User: The target is single-stranded DNA-binding protein from Clostridiaceae.

Target sequence: MNKVLLIGRLTKDCELKHVGEEGNPLLIFTLAVQRPFVNNNGEREADFVPVVYWRKSAETIAPYLTKGKLISISGRINIRSYNNSNGDRRYITQVVAEEIQFIDYAKAKDEAN

Starting minibinder: QTRYERDAEFDDLATDAGTLFFLLDQYPQYLAPGNLARYQKVAVRALEVAEQKDVDGFEEAARNLSIAFKEFLEEVDELQ

The predicted pose of the binder on its target:
């Protein structure tokens, strides 16, 4: 089983790309997820999680996935490795989102503005 | 912030390069044999530039990644 549940804020506006002849929408963003503890300096650090969302609804929700937006996601973790120029193995971690929910989006969606 | 020297720009580069890696895993059967390795090499260079926060390498790595990403998307589109 590979399942990830995250709550966090977008670090910037998302990117929207289209893949294949059908133009399947792909959302790309980084999610800032606060750690549940404070460090030795009394600061609450965040994890910066790369996220992709590959569903038909990506086109519809993209205008609302803006910097600072608070969302929840469910998905799976994807890990890939590569070797850098020094021959050291490095790892790329991403979350492939399956569901996205807006936590405070109702006010923005209800207005015509 | 008038240049691509900020940590945020390097984070964006890493996210885009990692996304290309992800897509390469989803569509390996749609790529010409040499193109998979070529796209991977461009993505690896971008990831290295981002990790090192290489200001001098940023513009070229970002351009090459953008070109490779576009070429990959076109190649997948032609095969579907």
């Amino acid at each position: 089983m590979n399942k990830v549940l995250l709550i966090g804020r977008l670090t910037k506006d998302c990117e929207l790309k289209h893949v294949g002849e059908e133009g399947n929408p792909l959302l790309i963003f980084t999610l800032a997820v606060q750690r549940p503890f404070v460090n030795n300096n009394g600061e609450r650090e965040a994890d910066f999680v790369p996220v992709v969302y590959w569903r038909k609804s990506a086109e519809t929700i993209a205008p609302y996935l803006t910097k600072g937006k608070l969302i929840s996601i469910s998905g799976r973790i994807n890990i890939r490795s590569y070797n850098n120029s020094n021959g050291d193995r490095r790892y790329i971690t991403q979350v492939v989102a399956e569901e996205i929910q807006f936590i405070d989006y109702a006010k923005a969606k209800d207005e015509a503005n | 912030q008038t240049r691509y020297e900020r940590d945020a720009e390097f984070d964006d580069l890493a996210t885009d390069a990692g996304t290309l890696f992800f897509l390469l895993d989803q569509y390996p059967q749609y790529l010409a044999p040499g193109n998979l390795a070529r796209y991977q090499k461009v993505a690896v260079r971008a990831l290295e530039v981002a990790e090192q926060k290489d200001v001098d390498g940023f513009e070229e790595a970002a351009r090459n990644l953008s070109i490779a990403f576009k070429e990959f998307l076109e190649e997948v589109d032609e095969l579907q």

Reply: All structures and outcomes discussed here are computed predictions, untested by experiment.

User: Binder Leu23 rests against target Leu26 and Trp54, and binder Asp25 forms a salt bridge with target Arg80. Characterise the binding outcome of L23W+D25Y.

Reply: Predicted binding is greatly impaired, so the starting design remains the incumbent. The variant cannot be placed reliably on the target. Added bulk and the lost charge are both plausible causes.

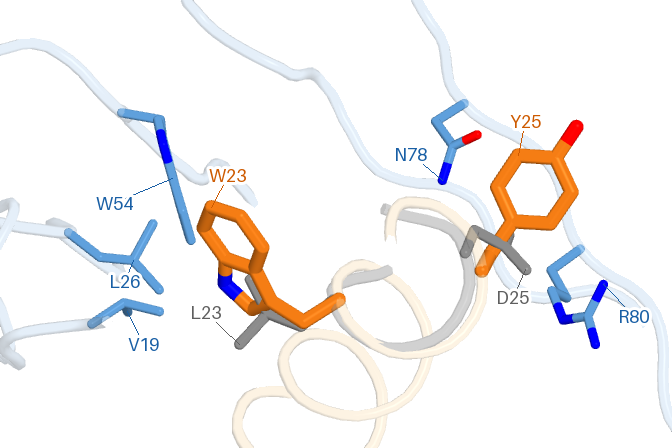
L23W+D25Y overlaid on the earlier pose near target Leu26, Trp54 and Arg80, with old side chains gray, new ones orange and target residues blue. Throughout, dashed lines are the polar contacts of just the one model drawn; the description keeps to bonds found in a majority of the models.

User: Binder Asp77, in helix 3, only grazes target Gly20 and Glu21. Does D77K represent an improvement?

Reply: Yes, a large predicted improvement, and it becomes the incumbent. Lys77 also just brushes that loop, but a positive charge probably suits target Glu21 and Glu22 better than a negative one. Binder Leu79 now meets target Glu21 too.

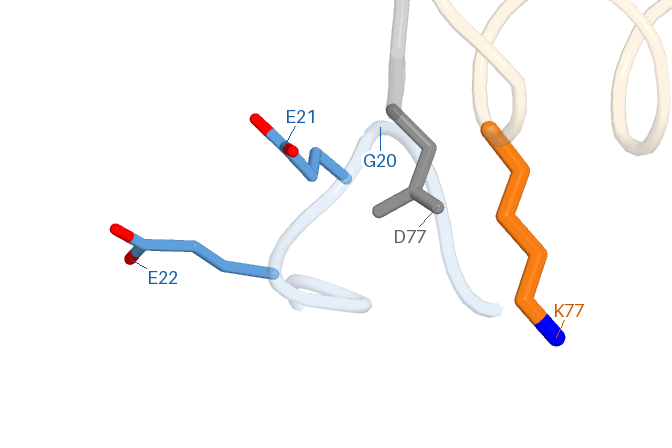
D77K beside target Gly20, Glu21 and Glu22.

User: Binder Asp25 pairs with target Arg80, while Leu47, in binder helix 2, lies against target Tyr82 and Ile92. Can D25Q+L47E be regarded as beneficial?

Reply: No, it is predicted to be highly detrimental. Gln25 touches Arg80 without a salt bridge, and Glu47 keeps only Ile92. Losing the ion pair or putting a charge on a hydrophobic patch could each be costly.

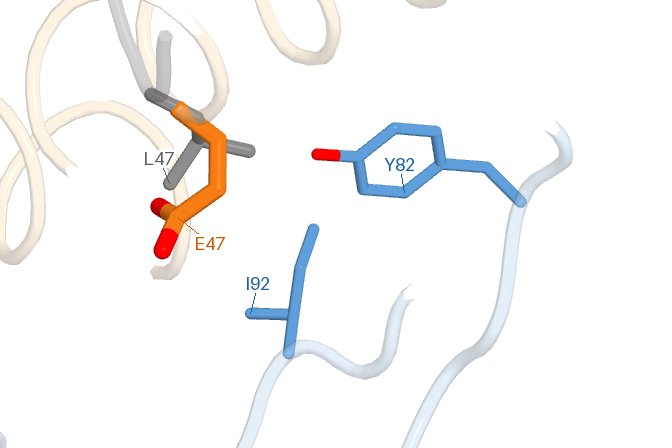
L47E with target Tyr82 and Ile92.

User: In binder helix 1, Ala14 has no stable contact and Gln26 skims target Trp54. Should A14Y+Q26D bind worse than the incumbent?

Reply: No, it is expected to bind better, and both replacements carry forward. Tyr14 lies against target Pro50 and Ile92 and hydrogen-bonds to the Thr93 backbone, while Asp26 just reaches target Arg80. Either the added packing or the complementary charge may help.

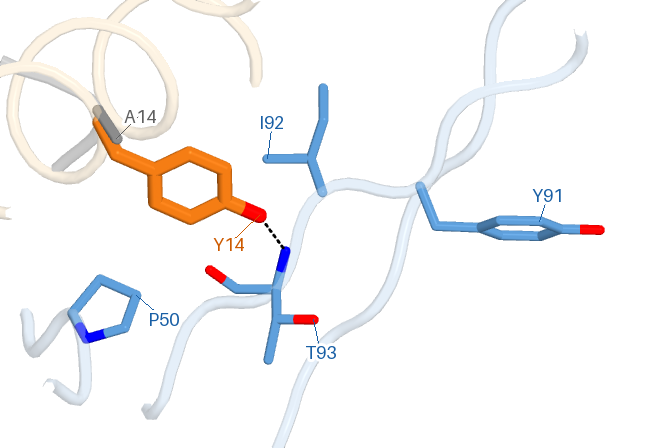
A14Y among target Pro50, Tyr91, Ile92 and Thr93.

User: Binder Asp26 grazes target Arg80, and binder Leu47 contacts target Tyr82 and Ile92. Does D26N+L47F reduce affinity?

Reply: Yes, predicted affinity falls sharply. Asn26 meets target Trp54 and Phe47 keeps both partners, but binder Phe21 loses target Tyr82. The larger ring may crowd that patch, and removing the charge near Arg80 may also hurt.

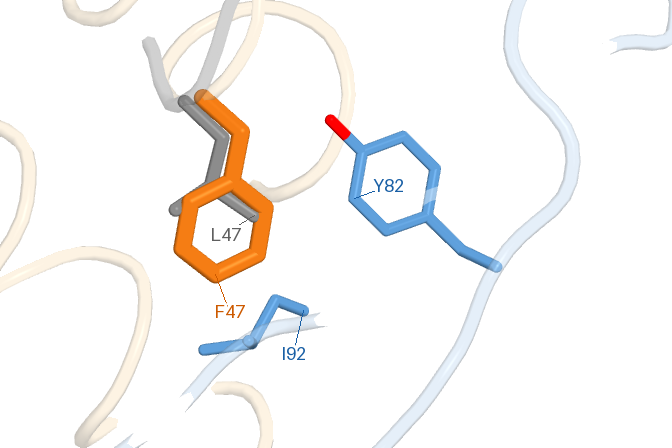
L47F with target Tyr82 and Ile92.

User: Binder Thr15 hydrogen-bonds to target Thr30 and touches Phe29 and Pro50. Characterise the outcome of T15K.

Reply: Modelled binding is impaired. Lys15 forms a salt bridge with target Glu15 and contacts Ile28, Phe29, Thr30 and Pro50. However, the threonine's hydrogen bond disappears, as do those from binder Asp12 to target Thr11 and Thr30. The long side chain seems to disturb a polar network worth more than the new ion pair.

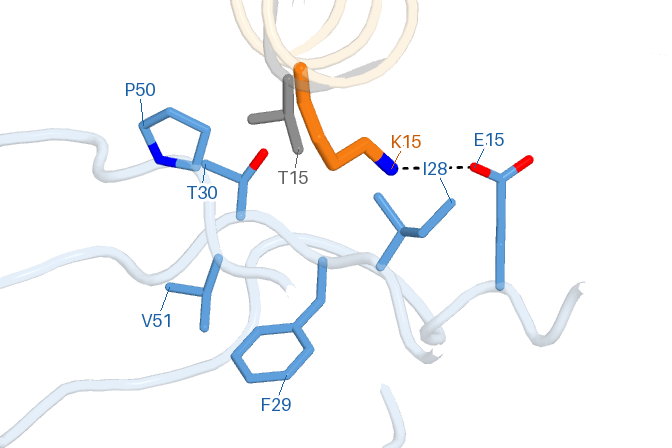
T15K among target Glu15, Ile28, Phe29, Thr30 and Pro50.

User: Binder Phe22 spreads over target Asn78, Ile79, Arg80, Ile92 and Gln94. Is F22T an improvement?

Reply: No, predicted binding is about the same, so the incumbent stays. Thr22 only skims Asn78, Arg80 and Gln94, suggesting that the ring contributes less than its broad contact implies.

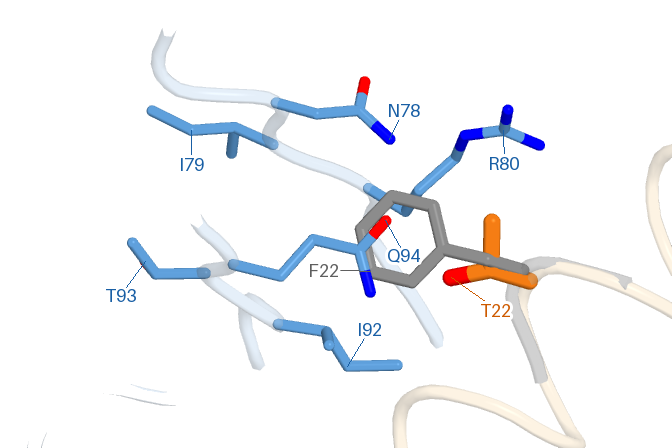
F22T near target Asn78, Arg80, Ile92 and Gln94.

User: Binder Ala8 touches target Thr11, and binder Asp16 sits near the similarly charged target Glu15. Can A8I+D16Y be considered beneficial?

Reply: No, it is predicted to be inconsequential. Ile8 adds target Phe48 and Tyr16 meets target Ile28, while binder Phe69 loses target Lys17. More packing and less repulsion look helpful, and the contacts do not clearly explain the lack of gain.

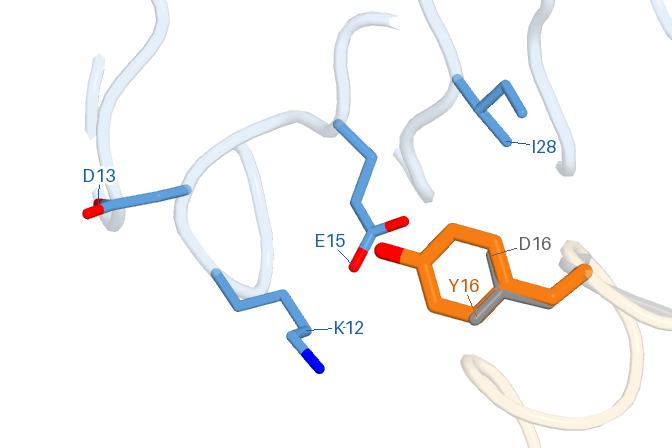
D16Y near target Lys12, Asp13, Glu15 and Ile28.

User: Binder Phe22 still covers the strands around target Arg80 and Gln94. Should F22L bind worse than the incumbent?

Reply: No, it is expected to bind about as well. Leu22 keeps only Arg80 and Gln94, again suggesting that the ring's other contacts are dispensable.

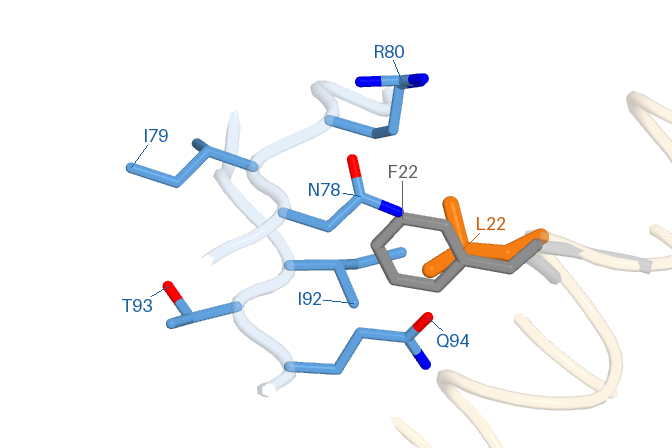
F22L beside target Asn78, Arg80, Ile92 and Gln94.

User: Binder Thr15 bonds to target Thr30 beside Phe29 and Pro50, and Phe69, in binder helix 3, leans on target Lys17 and Ile28. Does T15S+F69I reduce affinity?

Reply: Yes, computed affinity drops steeply. Ser15 retains only Pro50 and Ile69 only Lys17, while binder Thr19 and Leu23 lose target Val52 and Leu26, respectively. Shrinking both side chains together may loosen the fit against the target's strands.

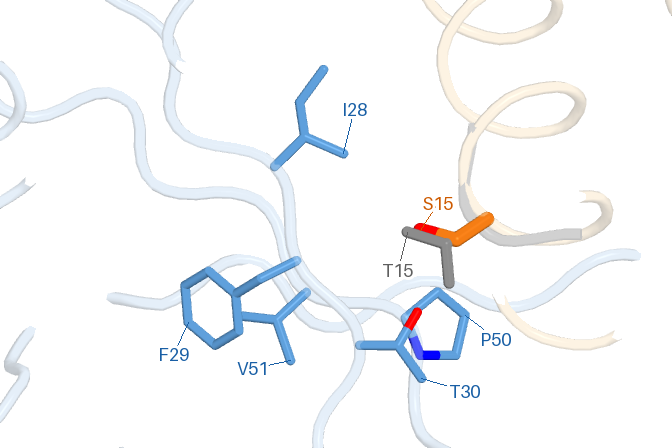
T15S among target Ile28, Phe29, Thr30 and Pro50.

User: In binder helix 1, Asp11 touches target Phe48, and Phe21 rests on target Arg80, Tyr82 and Ile92. Characterise the outcome of D11A+F21M.

Reply: Predicted binding improves, and this variant becomes the incumbent. Ala11 keeps Phe48, which binder Asp7 now also reaches, and Met21 holds Tyr82 and Ile92. Removing a charge beside an aromatic ring may help, as may methionine's flexibility, but their effects cannot be separated.

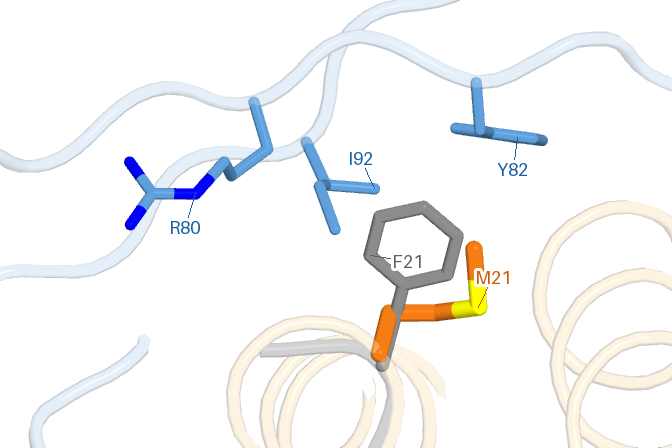
F21M with target Arg80, Tyr82 and Ile92.

User: Binder Glu48, in helix 2, hydrogen-bonds to the side chain and backbone of target Ser85. Does E48P represent an improvement?

Reply: No, modelled binding is neither better nor worse. Pro48 makes no lasting contact, so those bonds to a target loop probably add little.

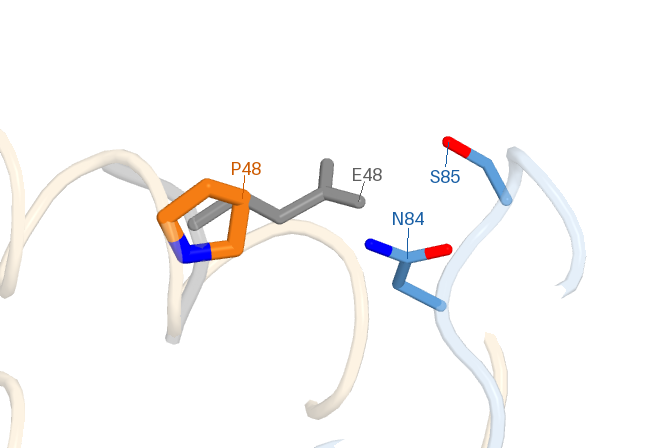
E48P near target Asn84 and Ser85.

User: Binder Tyr14 contacts target Pro50, Ile92 and the Thr93 backbone, while binder Glu48 bonds to target Ser85. Can Y14Q+E48D be regarded as beneficial?

Reply: No, it is predicted to make little difference. Gln14 has no stable partner, while Asp48 keeps both Ser85 bonds. Binder Met21 gains contact with target Arg80, which may compensate, or the tyrosine may simply matter little.

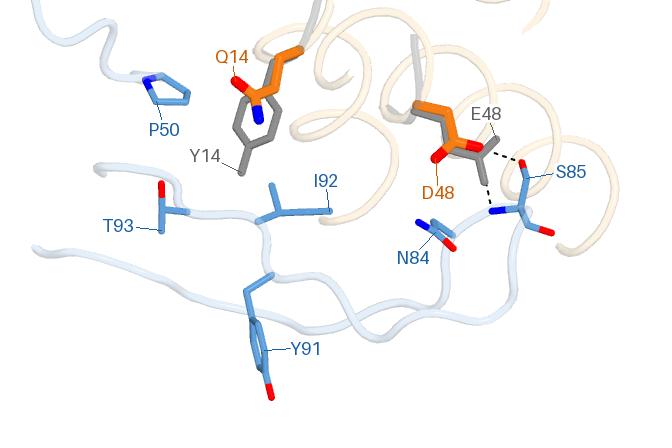
Y14Q+E48D with target Pro50, Ser85, Ile92 and Thr93.

User: Binder Asp16 lies near target Glu15, and binder Phe22 spans target Asn78 to Arg80 and Ile92 to Gln94. Should D16H+F22W bind worse than the incumbent?

Reply: No, expected binding is about the same. His16 touches target Glu15 and Ile28, and Trp22 keeps Arg80 while shifting to target Val52, Trp54 and Val96. The variant seems to trade one set of contacts for another of similar worth.

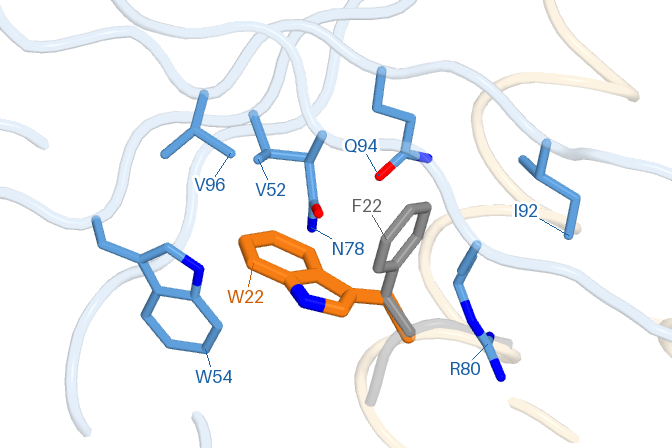
F22W among target Val52, Trp54, Arg80 and Val96.

User: Binder Tyr14 and Leu47 share target Ile92, with Tyr14 also on target Pro50 and Thr93, and Leu47 on target Tyr82. Does Y14R+L47R reduce affinity?

Reply: Yes, predicted affinity is far lower, and no dependable bound arrangement emerges. Two long, positive side chains probably suit this hydrophobic patch poorly, especially with target Arg80 and Arg90 nearby.

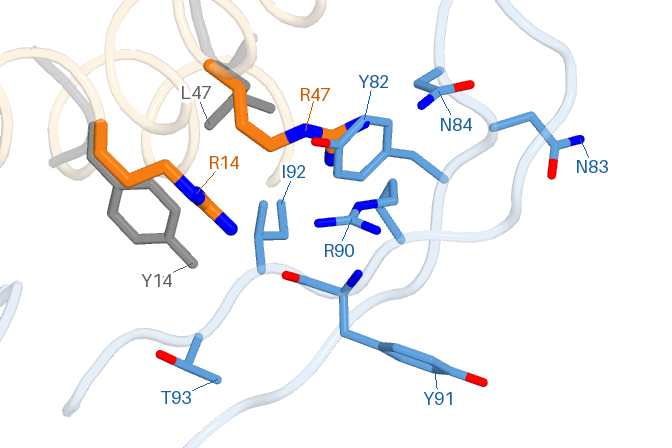
Y14R+L47R overlaid on the earlier pose near target Tyr82, Arg90, Ile92 and Thr93.

User: Binder Thr15 bonds to target Thr30 and touches Pro50, and the binder's terminal Gln80 meets target Glu21. Characterise the outcome of T15S+Q80H.

Reply: Computed binding is essentially unchanged. His80 loses Glu21, but Ser15 keeps both Pro50 and the Thr30 bond. Serine seems adequate when that bond survives, so the loss with T15S+F69I may stem from Ile69 or the combination, although the incumbent has changed since.

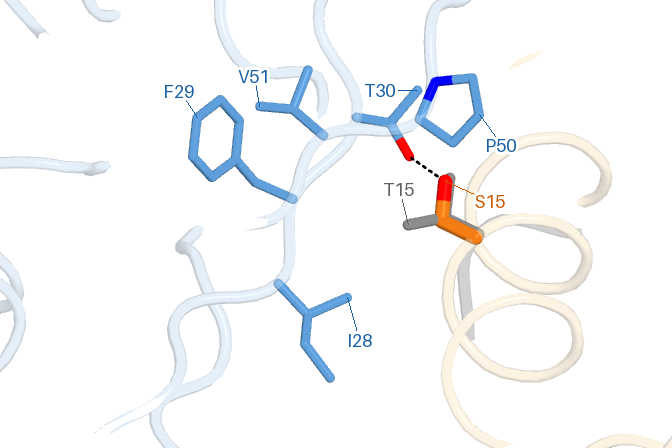
T15S beside target Phe29, Thr30 and Pro50.

User: Binder Tyr14 lies on target Pro50 and Ile92 and bonds to the Thr93 backbone. Is Y14S an improvement?

Reply: No, predicted binding stays level. Ser14 makes no persistent contact, so the tyrosine appears dispensable here. This hints that Asp26 contributes to the gain from A14Y+Q26D, though no variant isolates it.

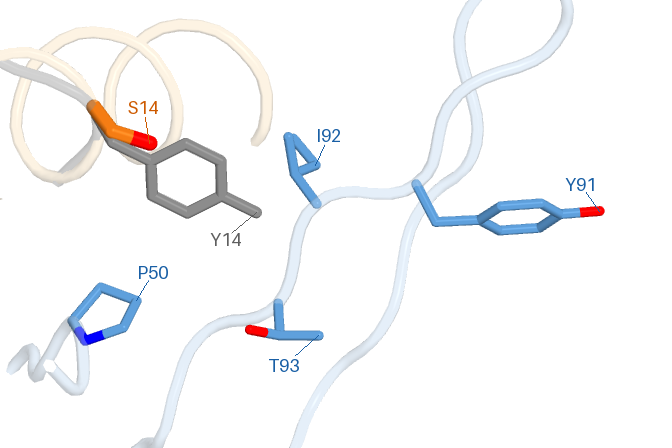
Y14S near target Pro50, Tyr91, Ile92 and Thr93.

User: Binder Phe22 lies across the target strands carrying Arg80 and Ile92. Can F22V be considered beneficial?

Reply: No, its modelled effect is negligible. Val22 touches only Arg80, and binder Thr15 picks up target Phe29. Side-chain size appears to matter little at binder position 22.

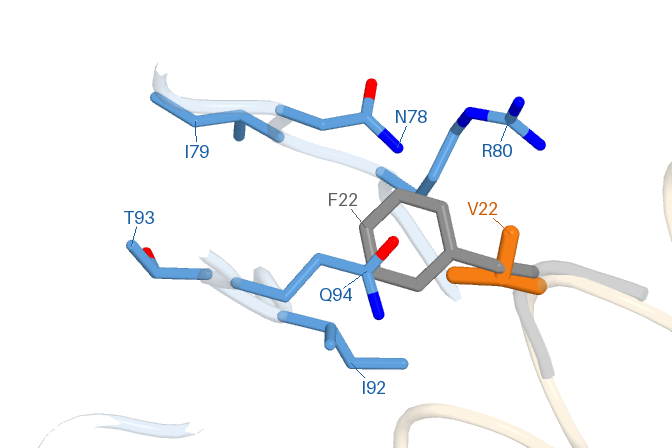
F22V near target Asn78, Arg80, Ile92 and Gln94.

User: Which design is best overall?

Reply: The incumbent carrying D11A+A14Y+F21M+Q26D+D77K, which is predicted to bind far better than the starting design and has a confidently modelled interface.

Final sequence: QTRYERDAEFADLYTDAGTLMFLLDDYPQYLAPGNLARYQKVAVRALEVAEQKDVDGFEEAARNLSIAFKEFLEEVKELQ

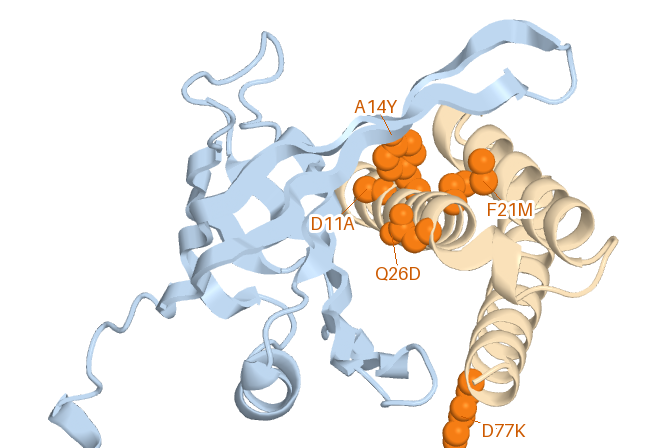
The whole final complex, with the target pale blue, the binder pale orange and side chains that differ from the start as orange spheres.

User: What does this target want from a binder?

Reply: The predictions favor helix 1 lying along the target's strands, supported by helices 2 and 3. The clearest single preference is lysine over aspartate at binder position 77, near the target's acidic Glu21 loop. Binder position 15 favors a small hydroxyl side chain that bonds to target Thr30 alongside binder Asp12, and lysine there is unfavorable.

Paired replacements give less certain guidance. They favor medium-sized hydrophobic residues, binder Met21 and Leu47, against target Tyr82 and Ile92, and the acidic binder Asp25 and Asp26 near target Arg80. They also support keeping binder Ala11 on target Phe48, binder Leu23 on target Leu26 and Trp54, and binder Phe69 on target Ile28.

Avoid charge or an aromatic ring at binder position 47, extra bulk at 23, a smaller residue at 69 and loss of the acid at 25 or 26, since each appears in a pair with a large predicted loss. Binder positions 8, 16, 22, 48 and 80 tolerate the replacements tried, and 14 accepts serine or glutamine, so extensive contact alone does not make a residue essential.